# Nanobody mutations against a Synechococcales cAMP phosphodiesterase

The target was a cAMP phosphodiesterase from Synechococcales, possibly a single domain of it. Its site was largely helical, mixing hydrophobic and charged side chains.

Target sequence: MVPVVMARDATDSKSASNDDIFLYSGIGSSYVCNARAAGIEFPKAVGIAAATYVQVLNGRHGGQVASAGNEKLSNEQLFAGAEFQVITGALQYCPKDVPTDVKSRVEEAIKRTKQKASE

Starting nanobody: QVKLEESGGGLVQAGRSLRLSCAASEHLSDFFITGWFRQAPGKERESVAVISTLTGSTSYADSVKGRFTISRDNAKKTLYLQMNSLKPEDTAVYYCAAIGLDDIAPISWGQGTQVTVSS

In silico complex, binder last:
């Protein structure tokens, strides 16, 4: 019971867990859907959501994501991942609010990643 | 893996323009983020301009807004940086960068091109 206090500083608890990522991407995707319903253009809605997500990763997690290792990621790396996650979530939650060309680019990106992994 | 080669740097008088080019060995659509960074002597490398493949959104450092424009030509696999109204403070090595789709993809860097702006 008592030793739990000391473990916080000695562990990798700072890195964002998969549960953290699921929560943050869900919040970001919900924001995108709400912003689109309010008439905000898709690139702006995604940009704000992804930038906000990056700020949480930097502020709470020191730019570290457990699935990507423990080293601090650059803002550009974090933004790329955040953008992809909030867009894929928006495709699930409010698909009509995602431009068709964006949907096509996401689907192509997923296909290229799978092809590279199998080679 | 991807090869990025910068060109177009040089010595230029303040107030003039330069256009940097970055030739990529792969299609630019294979990357979430492509952009330009710079490093002045004695300073850390900083982001100058980035463009999102998925949304087409651009982001600029405050010090270059209104003067620099990032663009790309997917057919030529080339990223550009148009630099207008150059100032001595813009003197740096300019690097092209790309961030791929993989969860842990490192930033791919070019070798850099020197830009020197004289008073």
């Amino acid at each position: 019971m008592v030793p739990v206090v000391m473990a916080r500083d000695a562990t990798d608890s700072k890195s964002a867990s998969n549960d953290d990522i699921f929560l943050y991407s869900g919040i970001g995707s919900s924001y995108v859907c709400n912003a689109r319903a309010a008439g905000i253009e898709f690139p702006k809605a995604v940009g704000i959501a992804a930038a906000t997500y990056v700020q949480v990763l930097n502020g709470r997690h020191g730019g570290q994501v457990a699935s990507a290792g423990n080293e601090k990621l650059s803002n550009e790396q974090l933004f790329a991942g955040a953008e992809f996650q909030v867009i894929t979530g928006a495709l699930q939650y409010c698909p009509k609010d995602v431009p068709t060309d964006v949907k096509s680019r996401v689907e192509e990106a997923i296909k290229r990643t799978k092809q590279k992994a199998s080679e | 893996q991807v090869k990025l080669e910068e060109s177009g740097g040089g010595l230029v008088q303040a107030g003039r323009s330069l256009r940097l080019s970055c030739a990529a060995s792969e299609h630019l659509s294979d990357f979430f983020i492509t952009g330009w960074f710079r490093q002045a002597p004695g300073k850390e490398r900083e982001s100058v301009a980035v463009i999102s493949t998925l949304t087409g959104s651009t982001s600029y450092a405050d010090s270059v807004k209104g003067r620099f424009t990032i663009s790309r030509d997917n057919a030529k696999k080339t990223l550009y940086l148009q630099m207008n109204s150059l100032k001595p403070e813009d003197t740096a090595v300019y690097y092209c960068a790309a961030i791929g789709l993989d969860d842990i993809a490192p930033i791919s860097w070019g070798q850099g091109t020197q830009v020197t702006v004289s008073s």

All structures and outcomes here were computed, and none was verified experimentally. Numbering is sequential along each chain rather than by antibody convention. Each mutant was built from and compared with the baseline, the best design up to that point.

## Ser57Asp

Mutating serine 57 to aspartate in the binder's CDR2 sharply lowered predicted binding. The serine had only grazed target Pro43, and the mutant could not be placed reliably. Repulsion from target Glu83, which neighbouring binder residues engaged, was a possible cause.

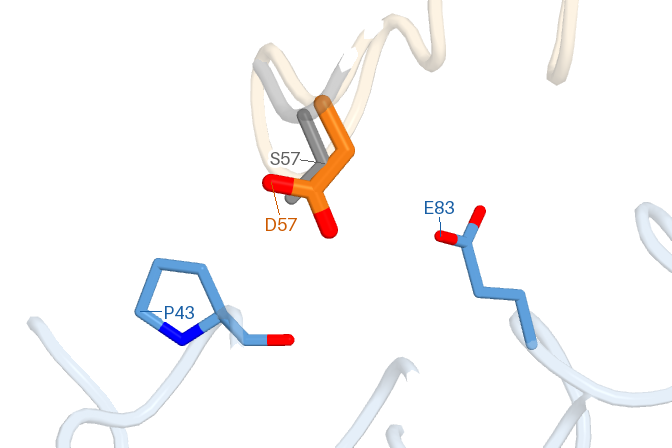
Ser57Asp near target Pro43 and Glu83, with the old side chain gray, the new one orange and target residues blue. Each close-up shows one of several predicted models, with close polar atoms joined by dashes; the description keeps to bonds found in a majority of the models.

## Asp30Gln, Ile33Phe, Ser52Tyr, Ser57Trp

With aspartate 30 to glutamine and isoleucine 33 to phenylalanine in CDR1, plus serine 52 to tyrosine and serine 57 to tryptophan in CDR2, the complex was predicted to form about as readily. The baseline stayed.

Gln30 replaced a salt bridge to target Arg112 with a hydrogen bond, and position 33 shifted from target Ala80 to Glu76. Tyr52 gave up a hydrogen bond to target Glu83 but lay against Phe79 and Ala80, while Trp57 covered target Pro43, Lys44, Gly47 and Phe79. Aromatic packing may have offset the polar losses.

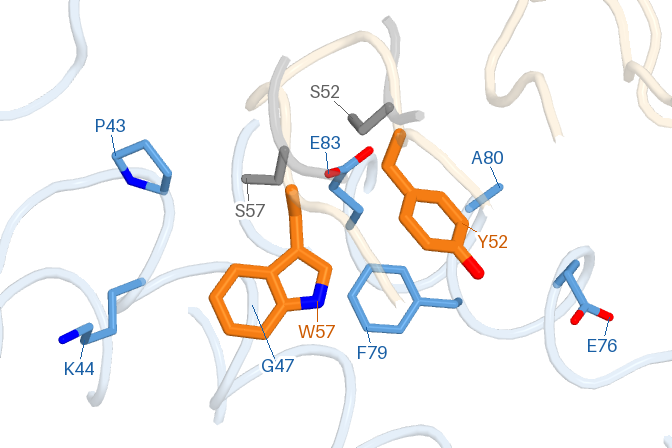
Ser57Trp and Ser52Tyr with target Pro43, Phe79, Ala80 and Glu83.

## Asp30Gly, Thr53Pro, Leu101Met, Asp102Ser

Aspartate 30 to glycine, threonine 53 to proline (CDR2), leucine 101 to methionine and aspartate 102 to serine (both CDR3) gave much worse predicted binding than the baseline. No dependable complex emerged. Glycine could not keep the salt bridge to target Arg112, and proline may have distorted CDR2, but neither was tested alone.

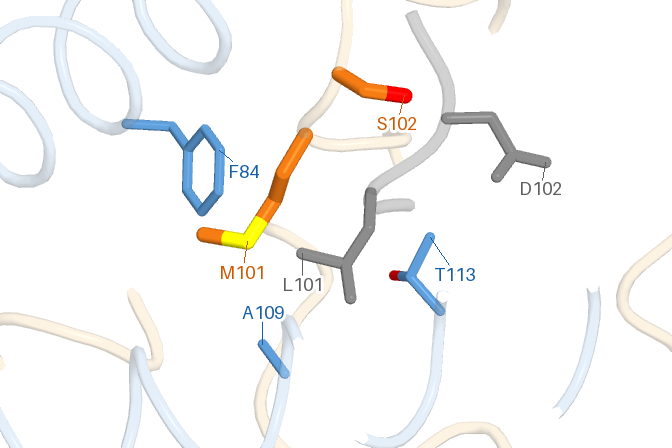
Leu101Met and Asp102Ser with target Phe84, Ala109 and Thr113.

## Glu26Gly, Ser29Tyr, Val50His, Asp102Ser

The combined effect of glutamate 26 to glycine and serine 29 to tyrosine (CDR1), valine 50 to histidine (CDR2) and aspartate 102 to serine was a large reduction in modelled engagement. The binder's position became uncertain. Glu26 had formed a salt bridge with target Lys116, whereas the other three had only brushed the target. Lost charge or added bulk could have been responsible.

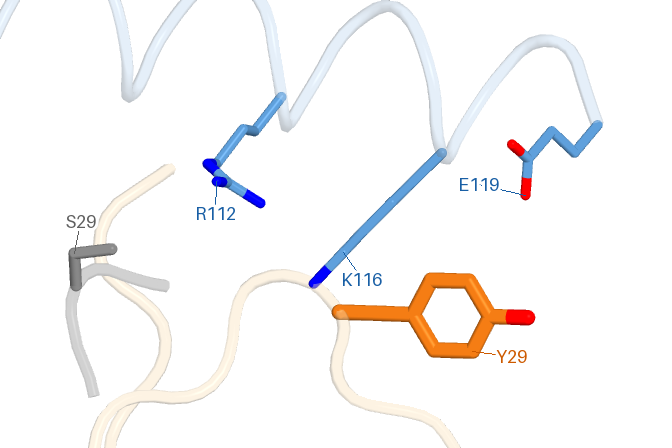
Ser29Tyr, overlaid on the baseline pose, with target Arg112, Lys116 and Glu119.

## Pro106His

Proline 106 to histidine in CDR3 greatly raised predicted binding and became the baseline. Both residues merely skimmed target Gln77, so direct contact did not explain the gain. Binder Ile104 acquired a backbone hydrogen bond to Gln77 and binder Asp102 reached target Lys116, although packing against target Arg112 and Ala68 was lost. Removing proline's rigid ring perhaps let the loop settle differently.

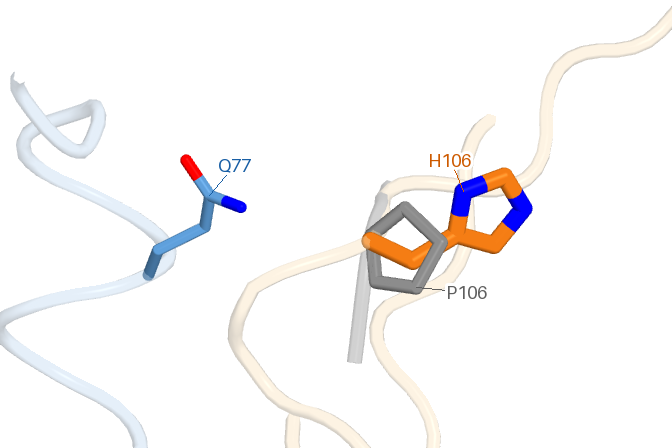
Pro106His beside target Gln77.

## Ser52Gly, Leu54Met, Ser57Leu, Asp102Tyr

After serine 52 to glycine, leucine 54 to methionine (CDR2), serine 57 to leucine and aspartate 102 to tyrosine, the complex was expected to form far less readily. No reliable pose remained. The mutations removed the hydroxyl bonded to target Glu83 and replaced the leucine nestled among target Phe84, Ile87, Arg105 and Val106, but their individual effects were unresolved.

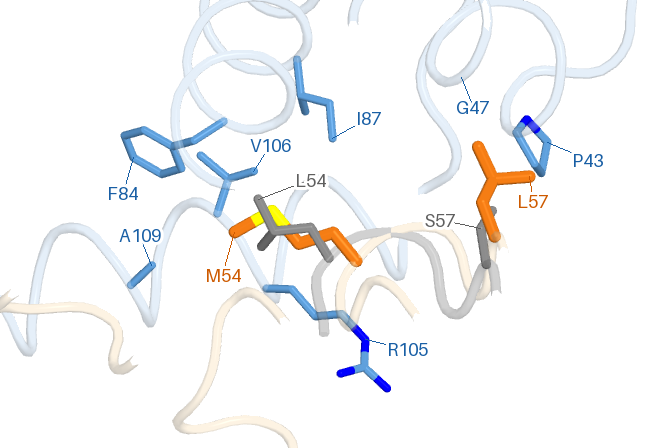
Leu54Met and Ser57Leu with target Pro43, Phe84, Ile87, Arg105 and Val106.

## Phe32Leu, Leu101Phe

Phenylalanine 32 to leucine (CDR1) with leucine 101 to phenylalanine was predicted to bind better, and the pair was carried forward. Leu32 preserved contact with target Ala80 and Phe84. Phe101 kept target Ala109 and added Phe84, while binder Ile104 gained target Gly81. The swap may have distributed bulk better around this hydrophobic patch.

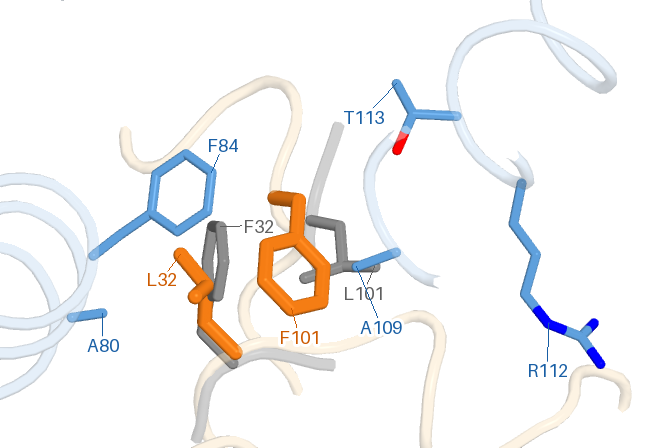
Leu101Phe and Phe32Leu with target Ala80, Phe84 and Ala109.

## Ser52Ala, Leu54Tyr

Serine 52 to alanine with leucine 54 to tyrosine reduced modelled engagement. Ala52 could not hydrogen-bond to target Glu83. Tyr54 retained packing against target Arg105 and Val106 but lost Phe84, Ile87 and the backbone bond to Arg105. Binder Ser29 and Thr53 bonded to that arginine instead, but binder Arg72 also approached it, bringing like charges together.

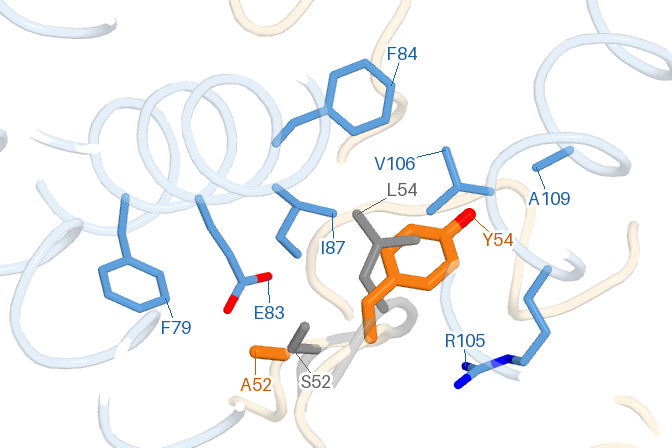
Leu54Tyr and Ser52Ala with target Glu83, Phe84, Ile87 and Arg105.

## Leu32Ile, Leu54Ile, Thr55Pro, Ser57Asp

Leucine 32 to isoleucine, leucine 54 to isoleucine, threonine 55 to proline (CDR2) and serine 57 to aspartate sent predicted binding steeply down. Both isoleucines kept their packing partners, and the backbone bond to target Arg105 moved from position 54 to 55. However, positions 52 and 55 lost their hydrogen bonds to target Glu83, and Asp57 sat close to it. This supported the repulsion inferred for Asp57 alone.

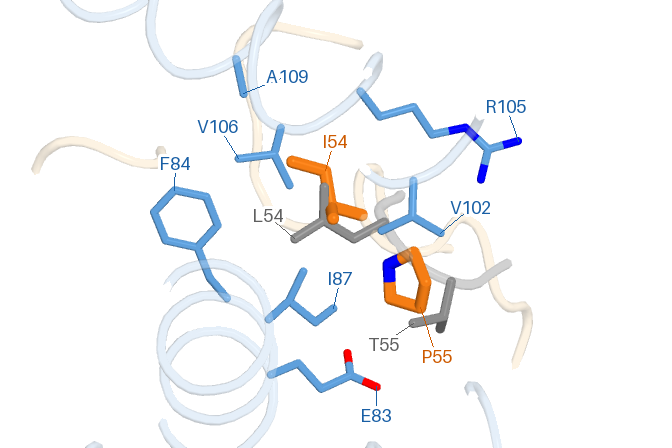
Leu54Ile and Thr55Pro with target Glu83, Phe84, Ile87 and Arg105.

## Asp102Glu

With aspartate 102 to glutamate, the complex was predicted to form about as readily, and the baseline stood. The longer side chain kept its charge and turned a glancing contact with target Thr113 into packing, apparently to little benefit.

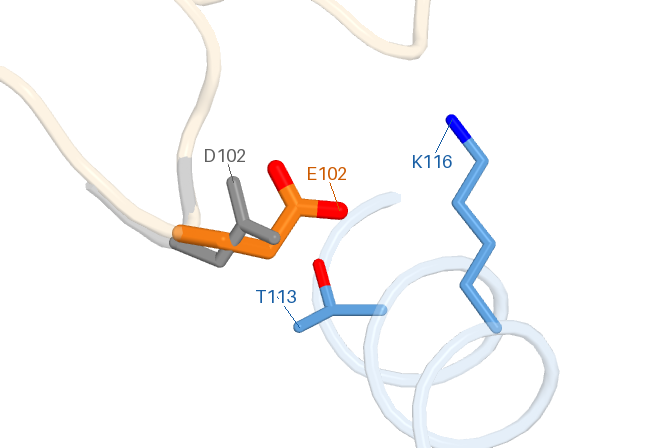
Asp102Glu with target Thr113 and Lys116.

## Thr53Glu

Threonine 53 to glutamate was expected to bind about equally well and was not retained. Glu53 gained a backbone hydrogen bond to target Arg105, but no salt bridge. Binder Leu54 lost target Phe84, and binder Thr55 lost its bond to target Glu83 while gaining Phe42. These shifts may have cancelled out.

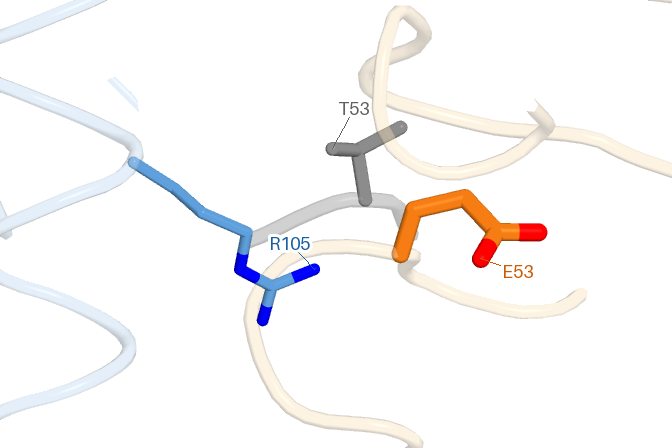
Thr53Glu beside target Arg105.

## Leu32Trp

Leucine 32 to tryptophan strongly reduced modelled engagement. Trp32 still touched target Ala80 and Phe84, but binder Phe101 lost Phe84, and binder Ile104 moved from target Gly81 to Gln77 and Ala80. The indole, larger than either leucine or phenylalanine, probably crowded CDR3.

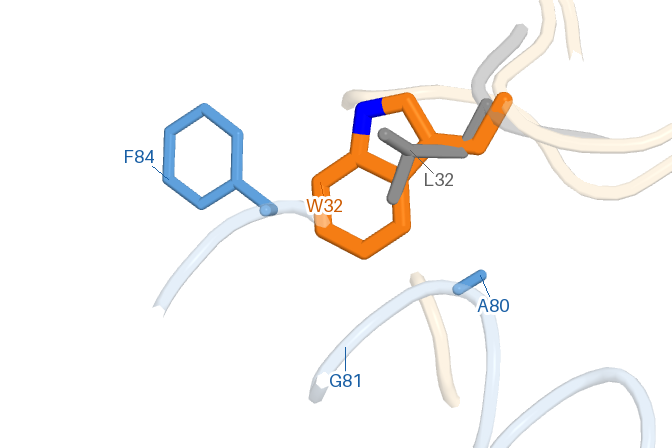
Leu32Trp with target Ala80, Gly81 and Phe84.

## Thr55His, Ile104Ser

Threonine 55 to histidine with isoleucine 104 to serine (CDR3) lowered predicted binding drastically, leaving no trustworthy pose. Thr55 had bonded to target Glu83 and rested against Pro43 and Val46, while Ile104 had covered target Leu73 and Gly81. Histidine may have fitted poorly, and serine offered little hydrophobic surface.

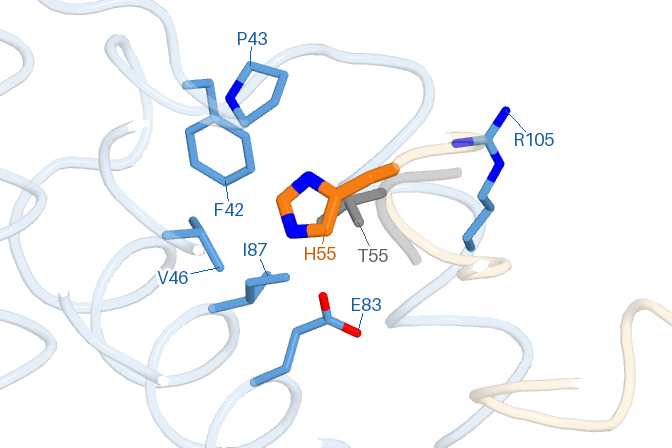
Thr55His with target Pro43, Val46 and Glu83.

## Glu26Ala, Leu32Pro, Ile33Leu, Ile99Leu

Given glutamate 26 to alanine, leucine 32 to proline, isoleucine 33 to leucine and isoleucine 99 to leucine (CDR3), the complex was predicted to form much less readily. Ala26 lost a by then marginal contact with target Lys116. Leu33 added target Glu76, and Leu99 kept target Glu76 and Gln77. Pro32 held target Ala80 but lost Phe84, making it a plausible but unproven cause.

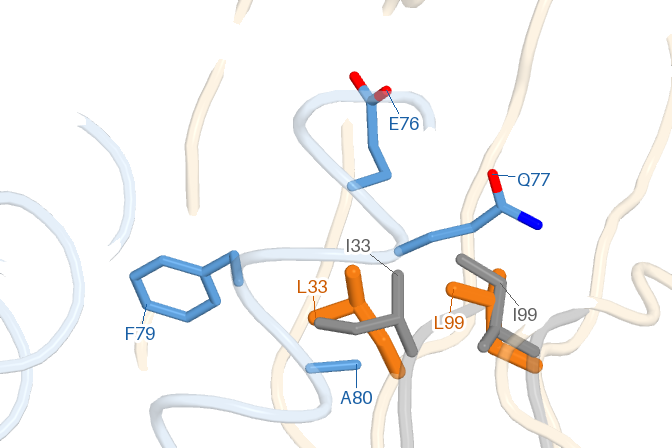
Ile99Leu and Ile33Leu with target Glu76, Gln77, Phe79 and Ala80.

## Gly56Leu, Phe101Leu, Asp102Glu, His106Lys

Glycine 56 to leucine (CDR2), phenylalanine 101 to leucine, aspartate 102 to glutamate and histidine 106 to lysine were predicted to bind better together and became the baseline.

Leu56 lay against target Arg105, where glycine had made no stable contact. Leu101 kept target Phe84 and exchanged Ala109 for Ile110, Glu102 formed a salt bridge with target Lys116, and Lys106 only grazed target Gln77. Packing against target Val46 and Gly81 was lost. Because Glu102 alone had been neutral, the gain probably involved the other mutations.

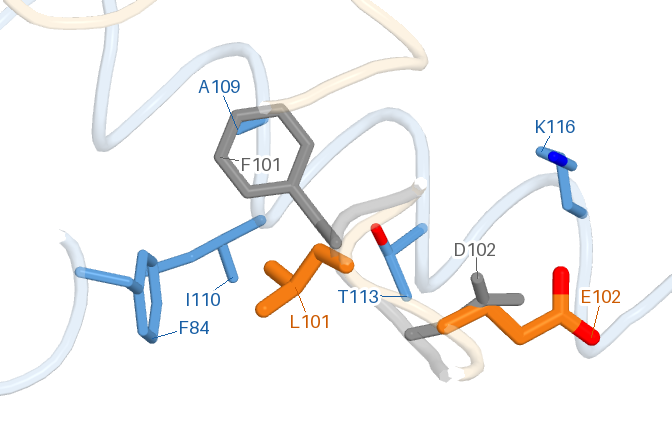
Phe101Leu and Asp102Glu with target Phe84, Ile110, Thr113 and Lys116.

## Ile33Leu, Leu101Trp

Isoleucine 33 to leucine with leucine 101 to tryptophan reduced modelled engagement. Position 33 traded target Phe79 for Glu76. Trp101 kept target Phe84 and Ile110 and added packing and a hydrogen bond with Thr113. The contacts did not readily explain the decline.

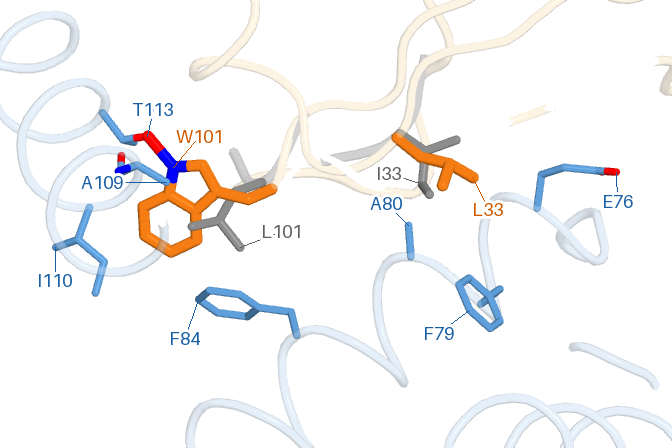
Leu101Trp and Ile33Leu with target Glu76, Phe79, Phe84 and Thr113.

## Final design and interface preferences

The best design carried Leu32, Leu56, Glu102 and Lys106 in place of the starting residues. It had a confidently modelled interface and was predicted to bind far better than the starting nanobody.

Final sequence: QVKLEESGGGLVQAGRSLRLSCAASEHLSDFLITGWFRQAPGKERESVAVISTLTLSTSYADSVKGRFTISRDNAKKTLYLQMNSLKPEDTAVYYCAAIGLEDIAKISWGQGTQVTVSS

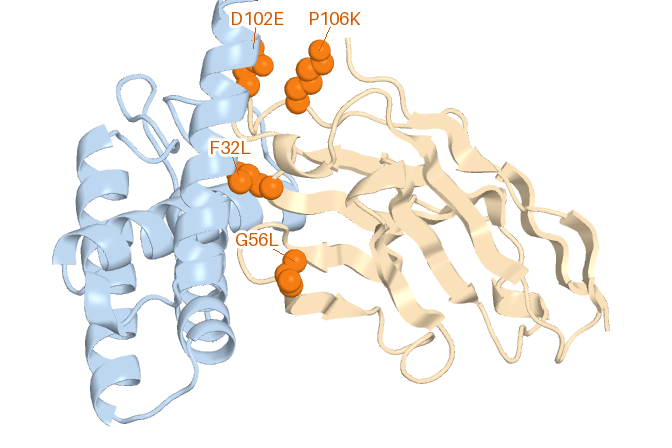
The final complex, with the target pale blue, the binder pale orange and side chains differing from the start as orange spheres.

The predictions favored medium-sized hydrophobic side chains around target Phe84, with leucines at binder positions 32, 54 and 101, although phenylalanine also served at 32 and 101. Binder Ser52 and Thr55 supplied hydroxyls to target Glu83, and the acidic Glu26, Asp30 and Glu102 paired with target Arg112 and Lys116. Binder Phe37, Ser47, Ile99 and Ile107 met target Glu76 or Gln77. The CDR3 backbone also bonded to Gln77, and the clearest single gain came from replacing Pro106.

The predictions most clearly disfavored aspartate at binder position 57, near target Glu83, and tryptophan at position 32. Mutants that introduced proline into CDR1 or CDR2, or replaced Leu54 or Thr55, also fared poorly, though always alongside other mutations.